# Editing a minibinder against glycine cleavage system H protein

The target is the glycine cleavage system H protein of Rhodospirillum rubrum, and the binder is an 88-residue helical minibinder.

Target sequence: MSKLYFTEDHEWVSVDDDGIGTIGITDYAQKQLGDVVFVELPEIGREIERGGDAAVVESVKAASEVYSPVSGEVVEANDSLPEAPGQVNTDALGDGWFFKVRLSEPAELDELMDQEAYDAFVGELD

Starting binder: PSAPQLIKEAWIRRMRRWRRRQIAILQEQIAIIEEAARRGEITEEQAEELIAIVAEIFQEKVYKAWKKGKKLKARLKEIDEEMRRRNQ

Structure prediction before any mutation:
Amino acid sequence: MSKLYFTEDHEWVSVDDDGIGTIGITDYAQKQLGDVVFVELPEIGREIERGGDAAVVESVKAASEVYSPVSGEVVEANDSLPEAPGQVNTDALGDGWFFKVRLSEPAELDELMDQEAYDAFVGELD
Amino acid sequence: PSAPQLIKEAWIRRMRRWRRRQIAILQEQIAIIEEAARRGEITEEQAEELIAIVAEIFQEKVYKAWKKGKKLKARLKEIDEEMRRRNQ
């Protein structure tokens, strides 16, 4: 399975052997948002930069920007989410994925947190 | 920016505003239902059922609008490409 990388804004990315990163929000983030009711996904073919606006998650409680953890081109978006946005709550790291990026700068992963660092980071928030 | 691109951007802004109004309406409906349960005017089980119904109504509206917007965006992309070819 691909290694997970995390941001301080509670996004995750999992990169496969072809340099394609799958991106979503963490279980911590979906718990903080509550019931997700809509997700705005980026258009296929869009070029994004690390830290740039990529998606929007809307819950009953709030709207939150999703920033891309990596730079590259959007190659896929999870079009099941507009029909079933609750997948973000029930399977944030799996079926609740948001979009996929073809990484243009793989070295950016070295600046992200691994699982252990992210768990420590979240532990300080509680 | 091309005319199709301007039309798409205006649609996205309008739909984002509309959707946020729908979320606000849903939140108000939930608050009213929860207050009724807190006052004992309905049971907690009845409140849960009513909340599920209003959430379903909300989801159907938002999903339907998204589907229509996807069709509109696809058509605007085709028109944009056609006009670029004609203007070459």

The target site combines hydrophobic strand residues (V37, F38), acidic side chains (E40, E43, E58, D79), the strand and loop running from S59 to A63, and a helical patch (P82, E83, P85). All structures and outcomes here are computed, and none is measured. Edits are made to the binder, each round starting from the running best.

## Round 1: R16->H and W66->F

This pair is predicted to bind far worse than the start. R16 in helix 1 forms a salt bridge with target E40, and W66 in helix 2 covers target F38, D79 and P82. The variant has no reliable pose. Histidine is mostly uncharged and phenylalanine is smaller, so either edit could be responsible.

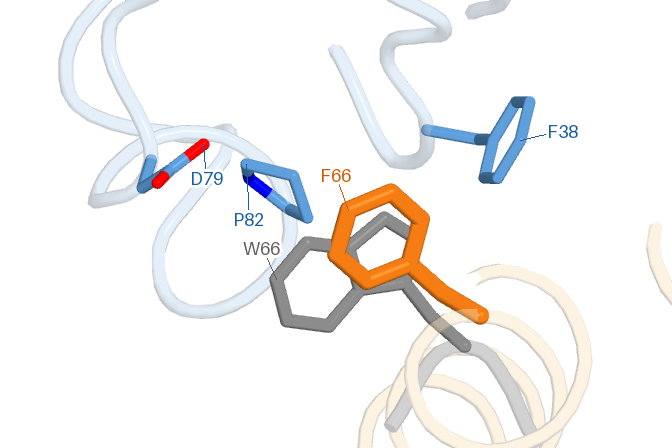
W66->F beside target F38, D79 and P82, with the old side chain gray, the new one orange and target residues blue. Only one of the repeated predictions is pictured each time, with dashes for its possible hydrogen bonds; some don't hold up in repeat predictions, and the text doesn't count them.

## Round 2: M15->E and Q27->R

These helix 1 edits score above the start and become the running best. Q27 only grazes target V60 and K61, whereas the longer arginine lies against V60 and hydrogen-bonds to its backbone. Binder R20 also gains a salt bridge with target E40. Position 15 makes no lasting contact either way, so R27 is the likelier contributor, though it is not tested alone.

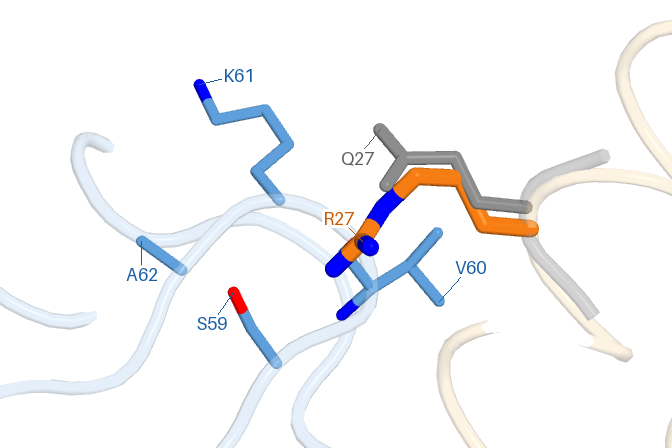
Q27->R with target S59, V60, K61 and A62.

## Round 3: R16->N and Q59->Y

The result is a much poorer predicted binder. The edits remove R16's salt bridge with target E40 and Q59's hydrogen bonds, from helix 2, to the backbone of target P82 and E83. No dependable pose emerges. Both variants lacking R16 fare badly, but each carries a second edit.

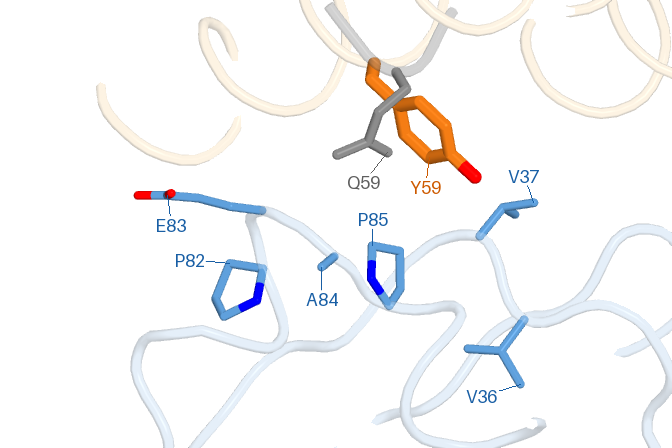
Q59->Y with target V36, V37 and P82 to P85.

## Round 4: I23->Y

This single edit is predicted to bind far better and is carried forward. In helix 1, I23 rests on target V37 and E58. Tyrosine keeps those contacts, reaches target A63, and hydrogen-bonds to the backbone of S59, A62 and A63. A ring that packs while delivering a hydroxyl to exposed backbone probably explains the gain, which comes despite lost salt bridges from binder K8 and R20.

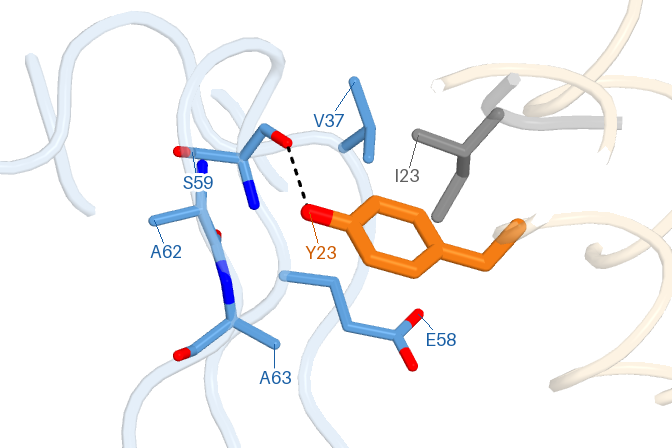
I23->Y with target V37, E58, S59, A62 and A63.

## Round 5: A65->M and D80->E

Together these are predicted to be neutral, and neither is kept. Both helix 2 positions lack steady contact with the target before and after.

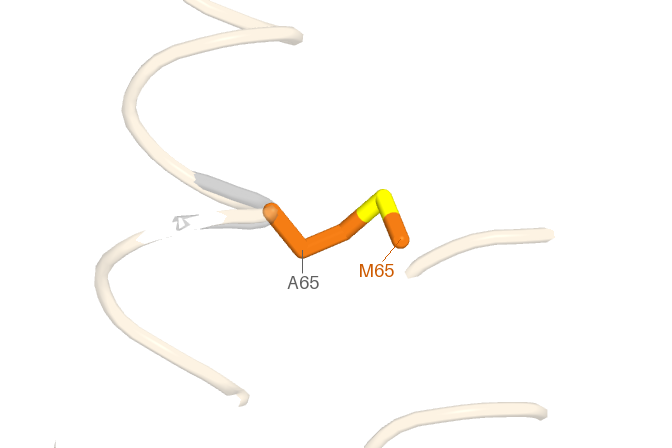
A65->M, with no target residue near enough to draw.

## Round 6: Y23->L and K73->I

The variant scores far below the running best. Leucine touches only target E58 and has no hydroxyl for the backbone hydrogen bonds. In helix 2, isoleucine gives up K73's salt bridge with target E43. Both losses plausibly matter.

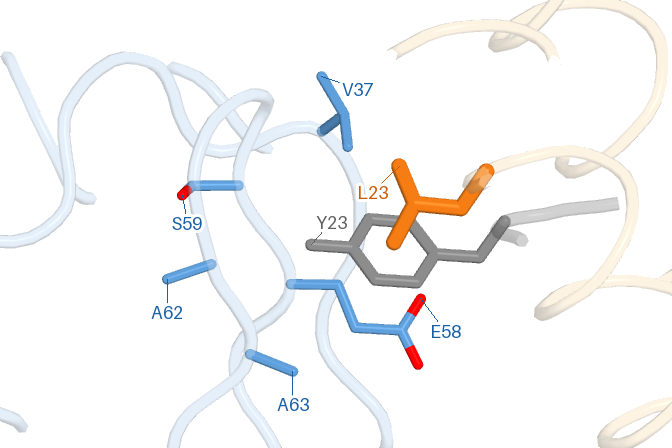
Y23->L with target V37, E58, S59, A62 and A63.

## Round 7: R20->Y and F58->W

This combination is predicted to bind worse. In helix 1, Y20 trades a salt bridge with target E40 for a hydrogen bond. In helix 2, W58 sits on target V37 and F38 as phenylalanine does, but binder Y23 and L26 lose touch with V37. The lost charge or the bulkier ring may be the cause.

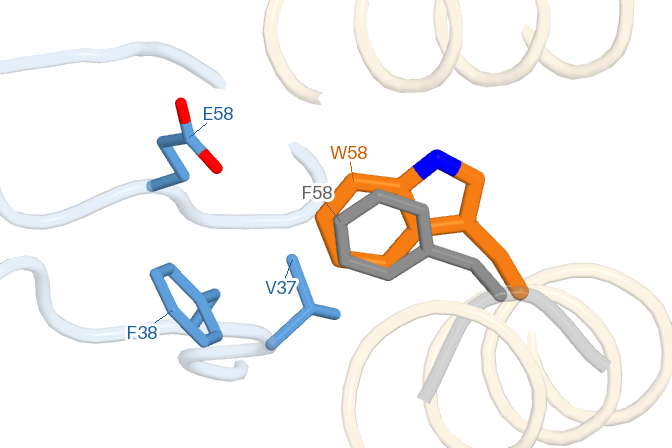
F58->W with target V37, F38 and E58.

## Round 8: R27->K and Q59->L

The pair is predicted to be strongly deleterious. R27, by now lying against target K61 and bonding to its backbone, gives way to a lysine with no stable contact, so charge alone seems insufficient. Q59 rests on target V37 and P85, and leucine keeps only V37. The binder also shifts, breaking the salt bridge from its R19 to target E40.

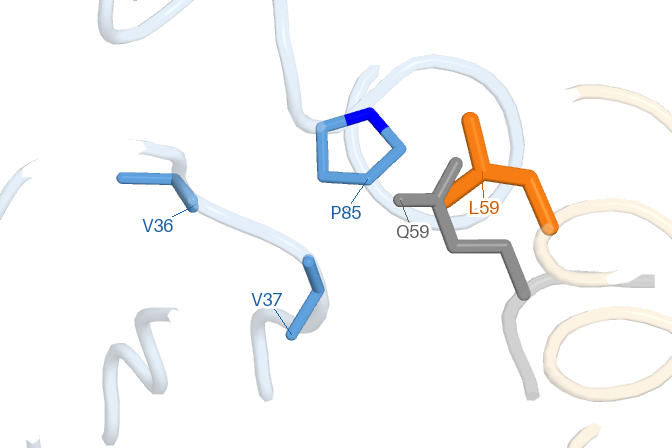
Q59->L with target V36, V37 and P85.

## Round 9: I12->Q and R19->Y

These helix 1 edits give a poorer predicted binder. Glutamine only brushes target E43, where isoleucine packs. Tyrosine keeps R19's contact with target F38 but loses the salt bridge to E40, suggesting that a ring does only part of arginine's job.

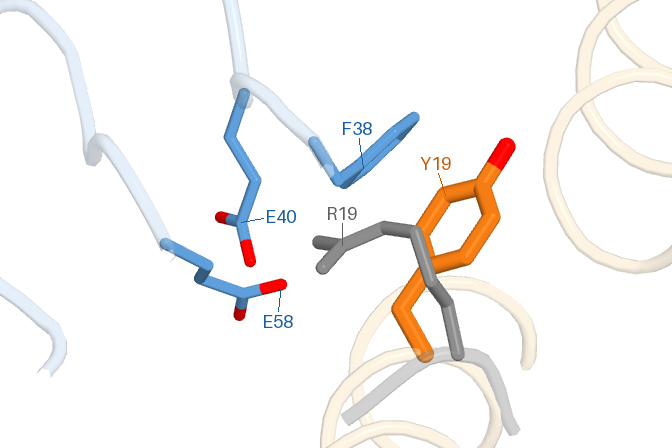
R19->Y with target F38, E40 and E58.

## Round 10: Y23->R and R27->I

Here the design is predicted to bind much worse. R23 forms a salt bridge with target E58, but tyrosine's backbone hydrogen bonds disappear. I27 hardly reaches target V60, and its side chain cannot bond to the K61 backbone. The new charge pair apparently cannot replace the hold on this stretch.

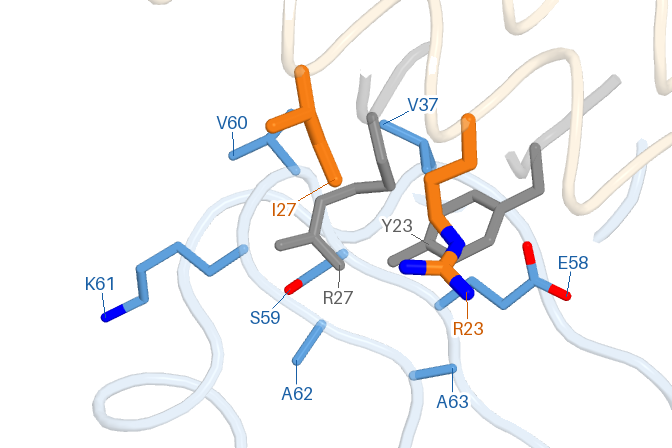
Y23->R and R27->I with target V37 and E58 to A63.

## Round 11: F58->K

On its own, this edit scores far below the running best. Phenylalanine covers target V37 and F38, while lysine makes no lasting contact. The binder moves, and its Y23 loses the hydrogen bond to target S59. This hydrophobic patch appears to need a ring that helps seat the binder.

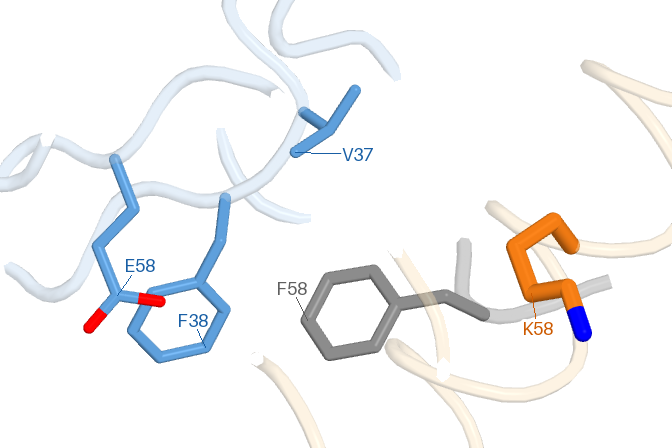
F58->K with target V37, F38 and E58.

## Round 12: A3->P

The edit is predicted to be neutral and is left out. Neither residue engages the target, and this close to the start of helix 1, proline probably disturbs little.

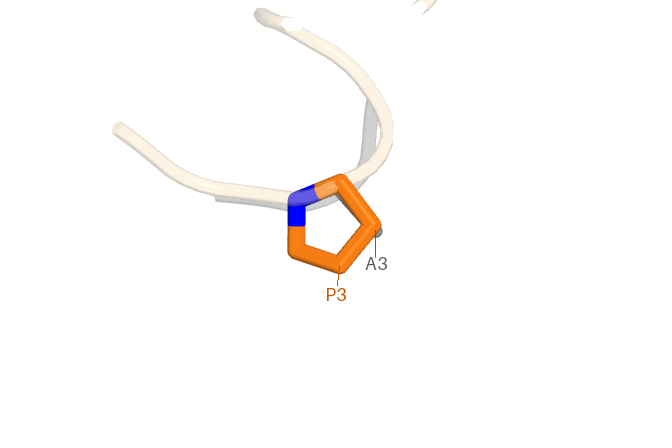
A3->P, with no target residue close enough to show.

## Round 13: I12->S and Y23->F

The pair is predicted to be deleterious. Serine scarcely contacts target E43. Phenylalanine preserves the packing on target V37, E58 and A63 but loses the backbone hydrogen bonds. The drop is smaller than in the leucine and arginine rounds, which fits a role for both ring and hydroxyl, although the accompanying edits differ.

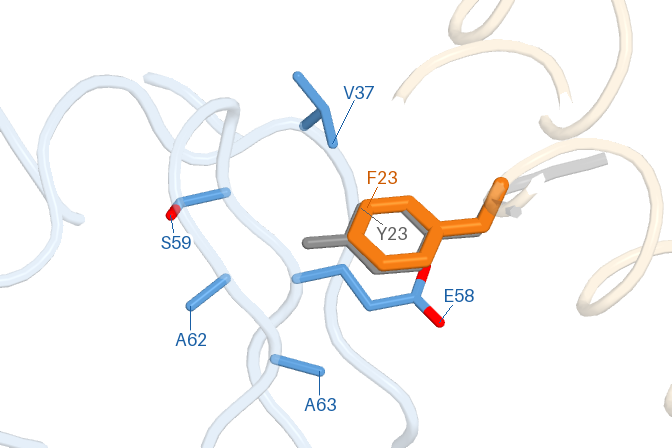
Y23->F with target V37, E58, S59, A62 and A63.

## Round 14: D80->E

This variant scores about level with the running best and is not adopted. The edit keeps the charge at a position with no steady target contact.

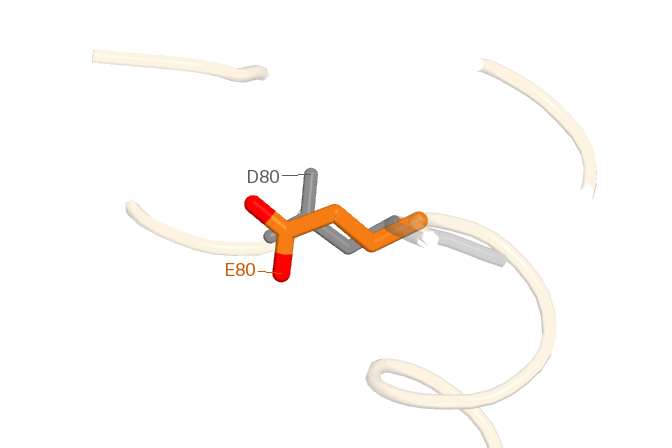
D80->E, with no target residue within drawing range.

## Round 15: M83->I

Predicted binding is essentially unchanged, so M83 stays. Neither side chain engages the target from this spot in helix 2. Binder L26 loses contact with target V37 at no evident cost.

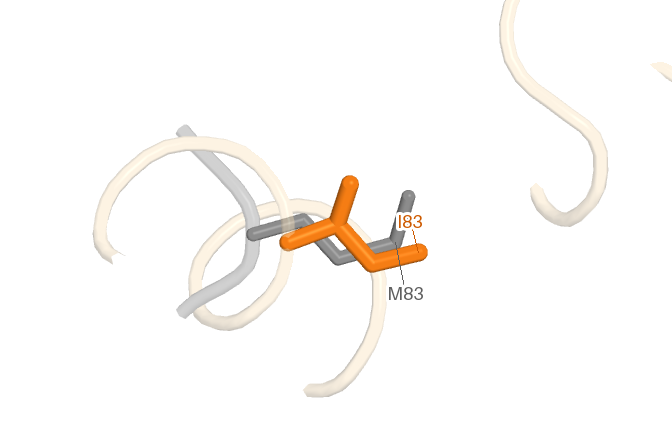
M83->I, with no target residue near enough to appear.

## Round 16: E28->A

The design is predicted to bind about as well, and E28 is retained. Although it neighbors R27 in helix 1, position 28 makes no persistent target contact with either side chain.

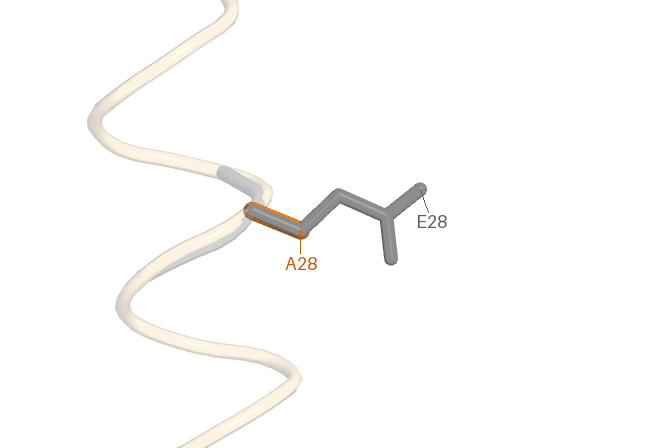
E28->A, with no target residue close enough to draw.

## Round 17: R19->D and R20->K

This is a far poorer predicted binder. Both arginines' salt bridges to target E40 vanish: D19 just grazes target F38, and K20 finds no steady partner. Aspartate also brings negative charge toward an acidic surface, which is probably unfavorable, and binder R16 ends up near the like-charged target R46.

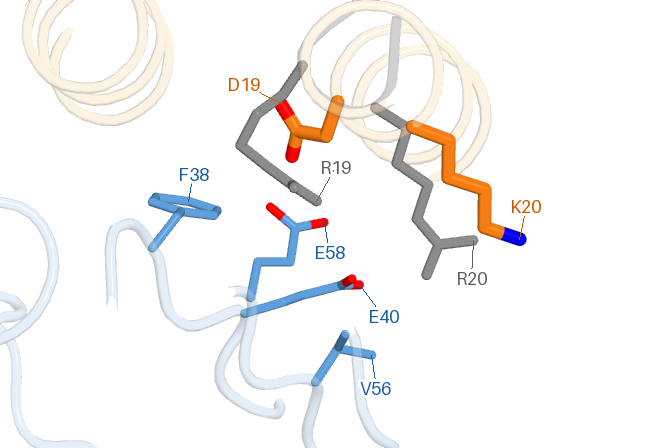
R19->D and R20->K with target F38, E40, V56 and E58.

## Round 18: F58->Y and A65->M

The pair is predicted to bind better and becomes the running best. Binder Y58 stays on target V37 and exchanges contact with F38 for a hydrogen bond to target E58. M65 makes no steady contact and is part of a neutral pair in round 5, so the tyrosine is the likelier source of the gain. Binder R20 loses its salt bridge with target E40, while K8 regains one with E43.

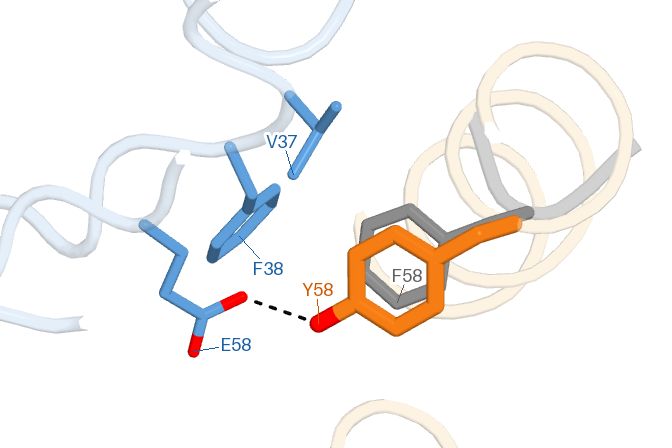
F58->Y with target V37, F38 and E58.

## Round 19: R19->W and I30->K

These edits score far below the running best. Tryptophan cannot form R19's salt bridges with target E40 and E58, and lysine puts a charge where I30, in helix 1, rests on target V60. The variant has no trustworthy pose, so contacts cannot show which matters more.

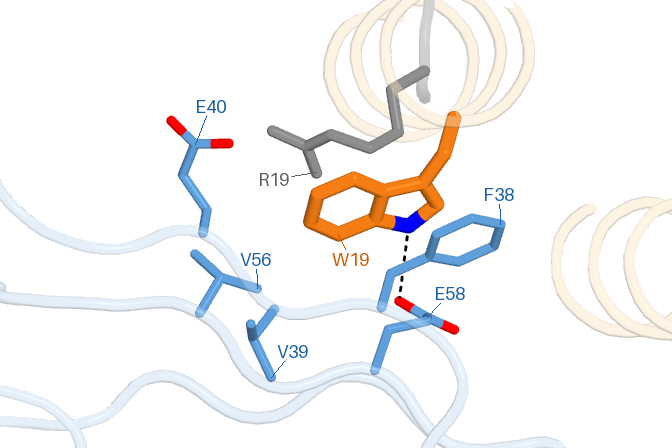
R19->W with target F38, V39, E40, V56 and E58.

## The resulting design

The overall best comes from round 18 and carries M15->E, I23->Y, Q27->R, F58->Y and A65->M. It is predicted to bind far better than the start, with a confidently modelled interface.

Final binder: PSAPQLIKEAWIRRERRWRRRQYAILREQIAIIEEAARRGEITEEQAEELIAIVAEIYQEKVYKMWKKGKKLKARLKEIDEEMRRRNQ

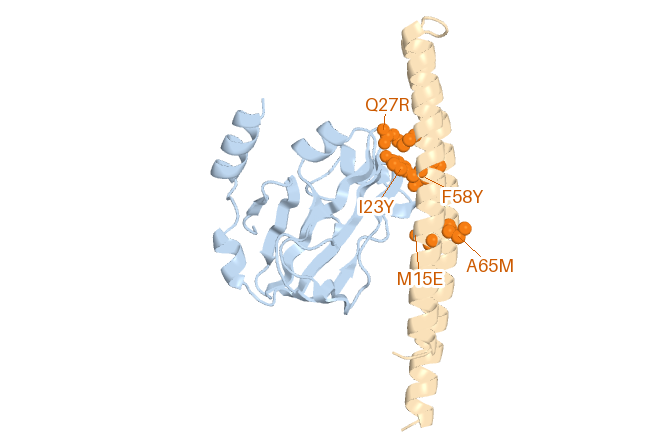
The final complex, with the target pale blue, the binder pale orange and side chains that differ from the start as orange spheres.

## What this target wants

The predictions favor tyrosine at binder position 23, packing on target E58 and A63 while hydrogen-bonding to the nearby backbone. They also favor a ring at binder position 58 over target V37, preferably tyrosine, which can bond to E58. These positions have the clearest evidence, from single edits.

Paired edits suggest keeping binder R16 and R19 against target E40, R27 on the K61 backbone, and I12 and I30 against E43 and V60. Helix 2 contributes Q59 on target V37 and P85, W66 across F38, D79 and P82, and K73 against E43. Binder K8, V62, Y63 and K70 also make contacts but are never varied.

The predictions disfavor lysine at binder position 58, losing the ring or hydroxyl at 23, and replacing the arginines at 16, 19 and 27. The edits tried away from the interface, at 3, 28, 65, 80 and 83, appear to matter little.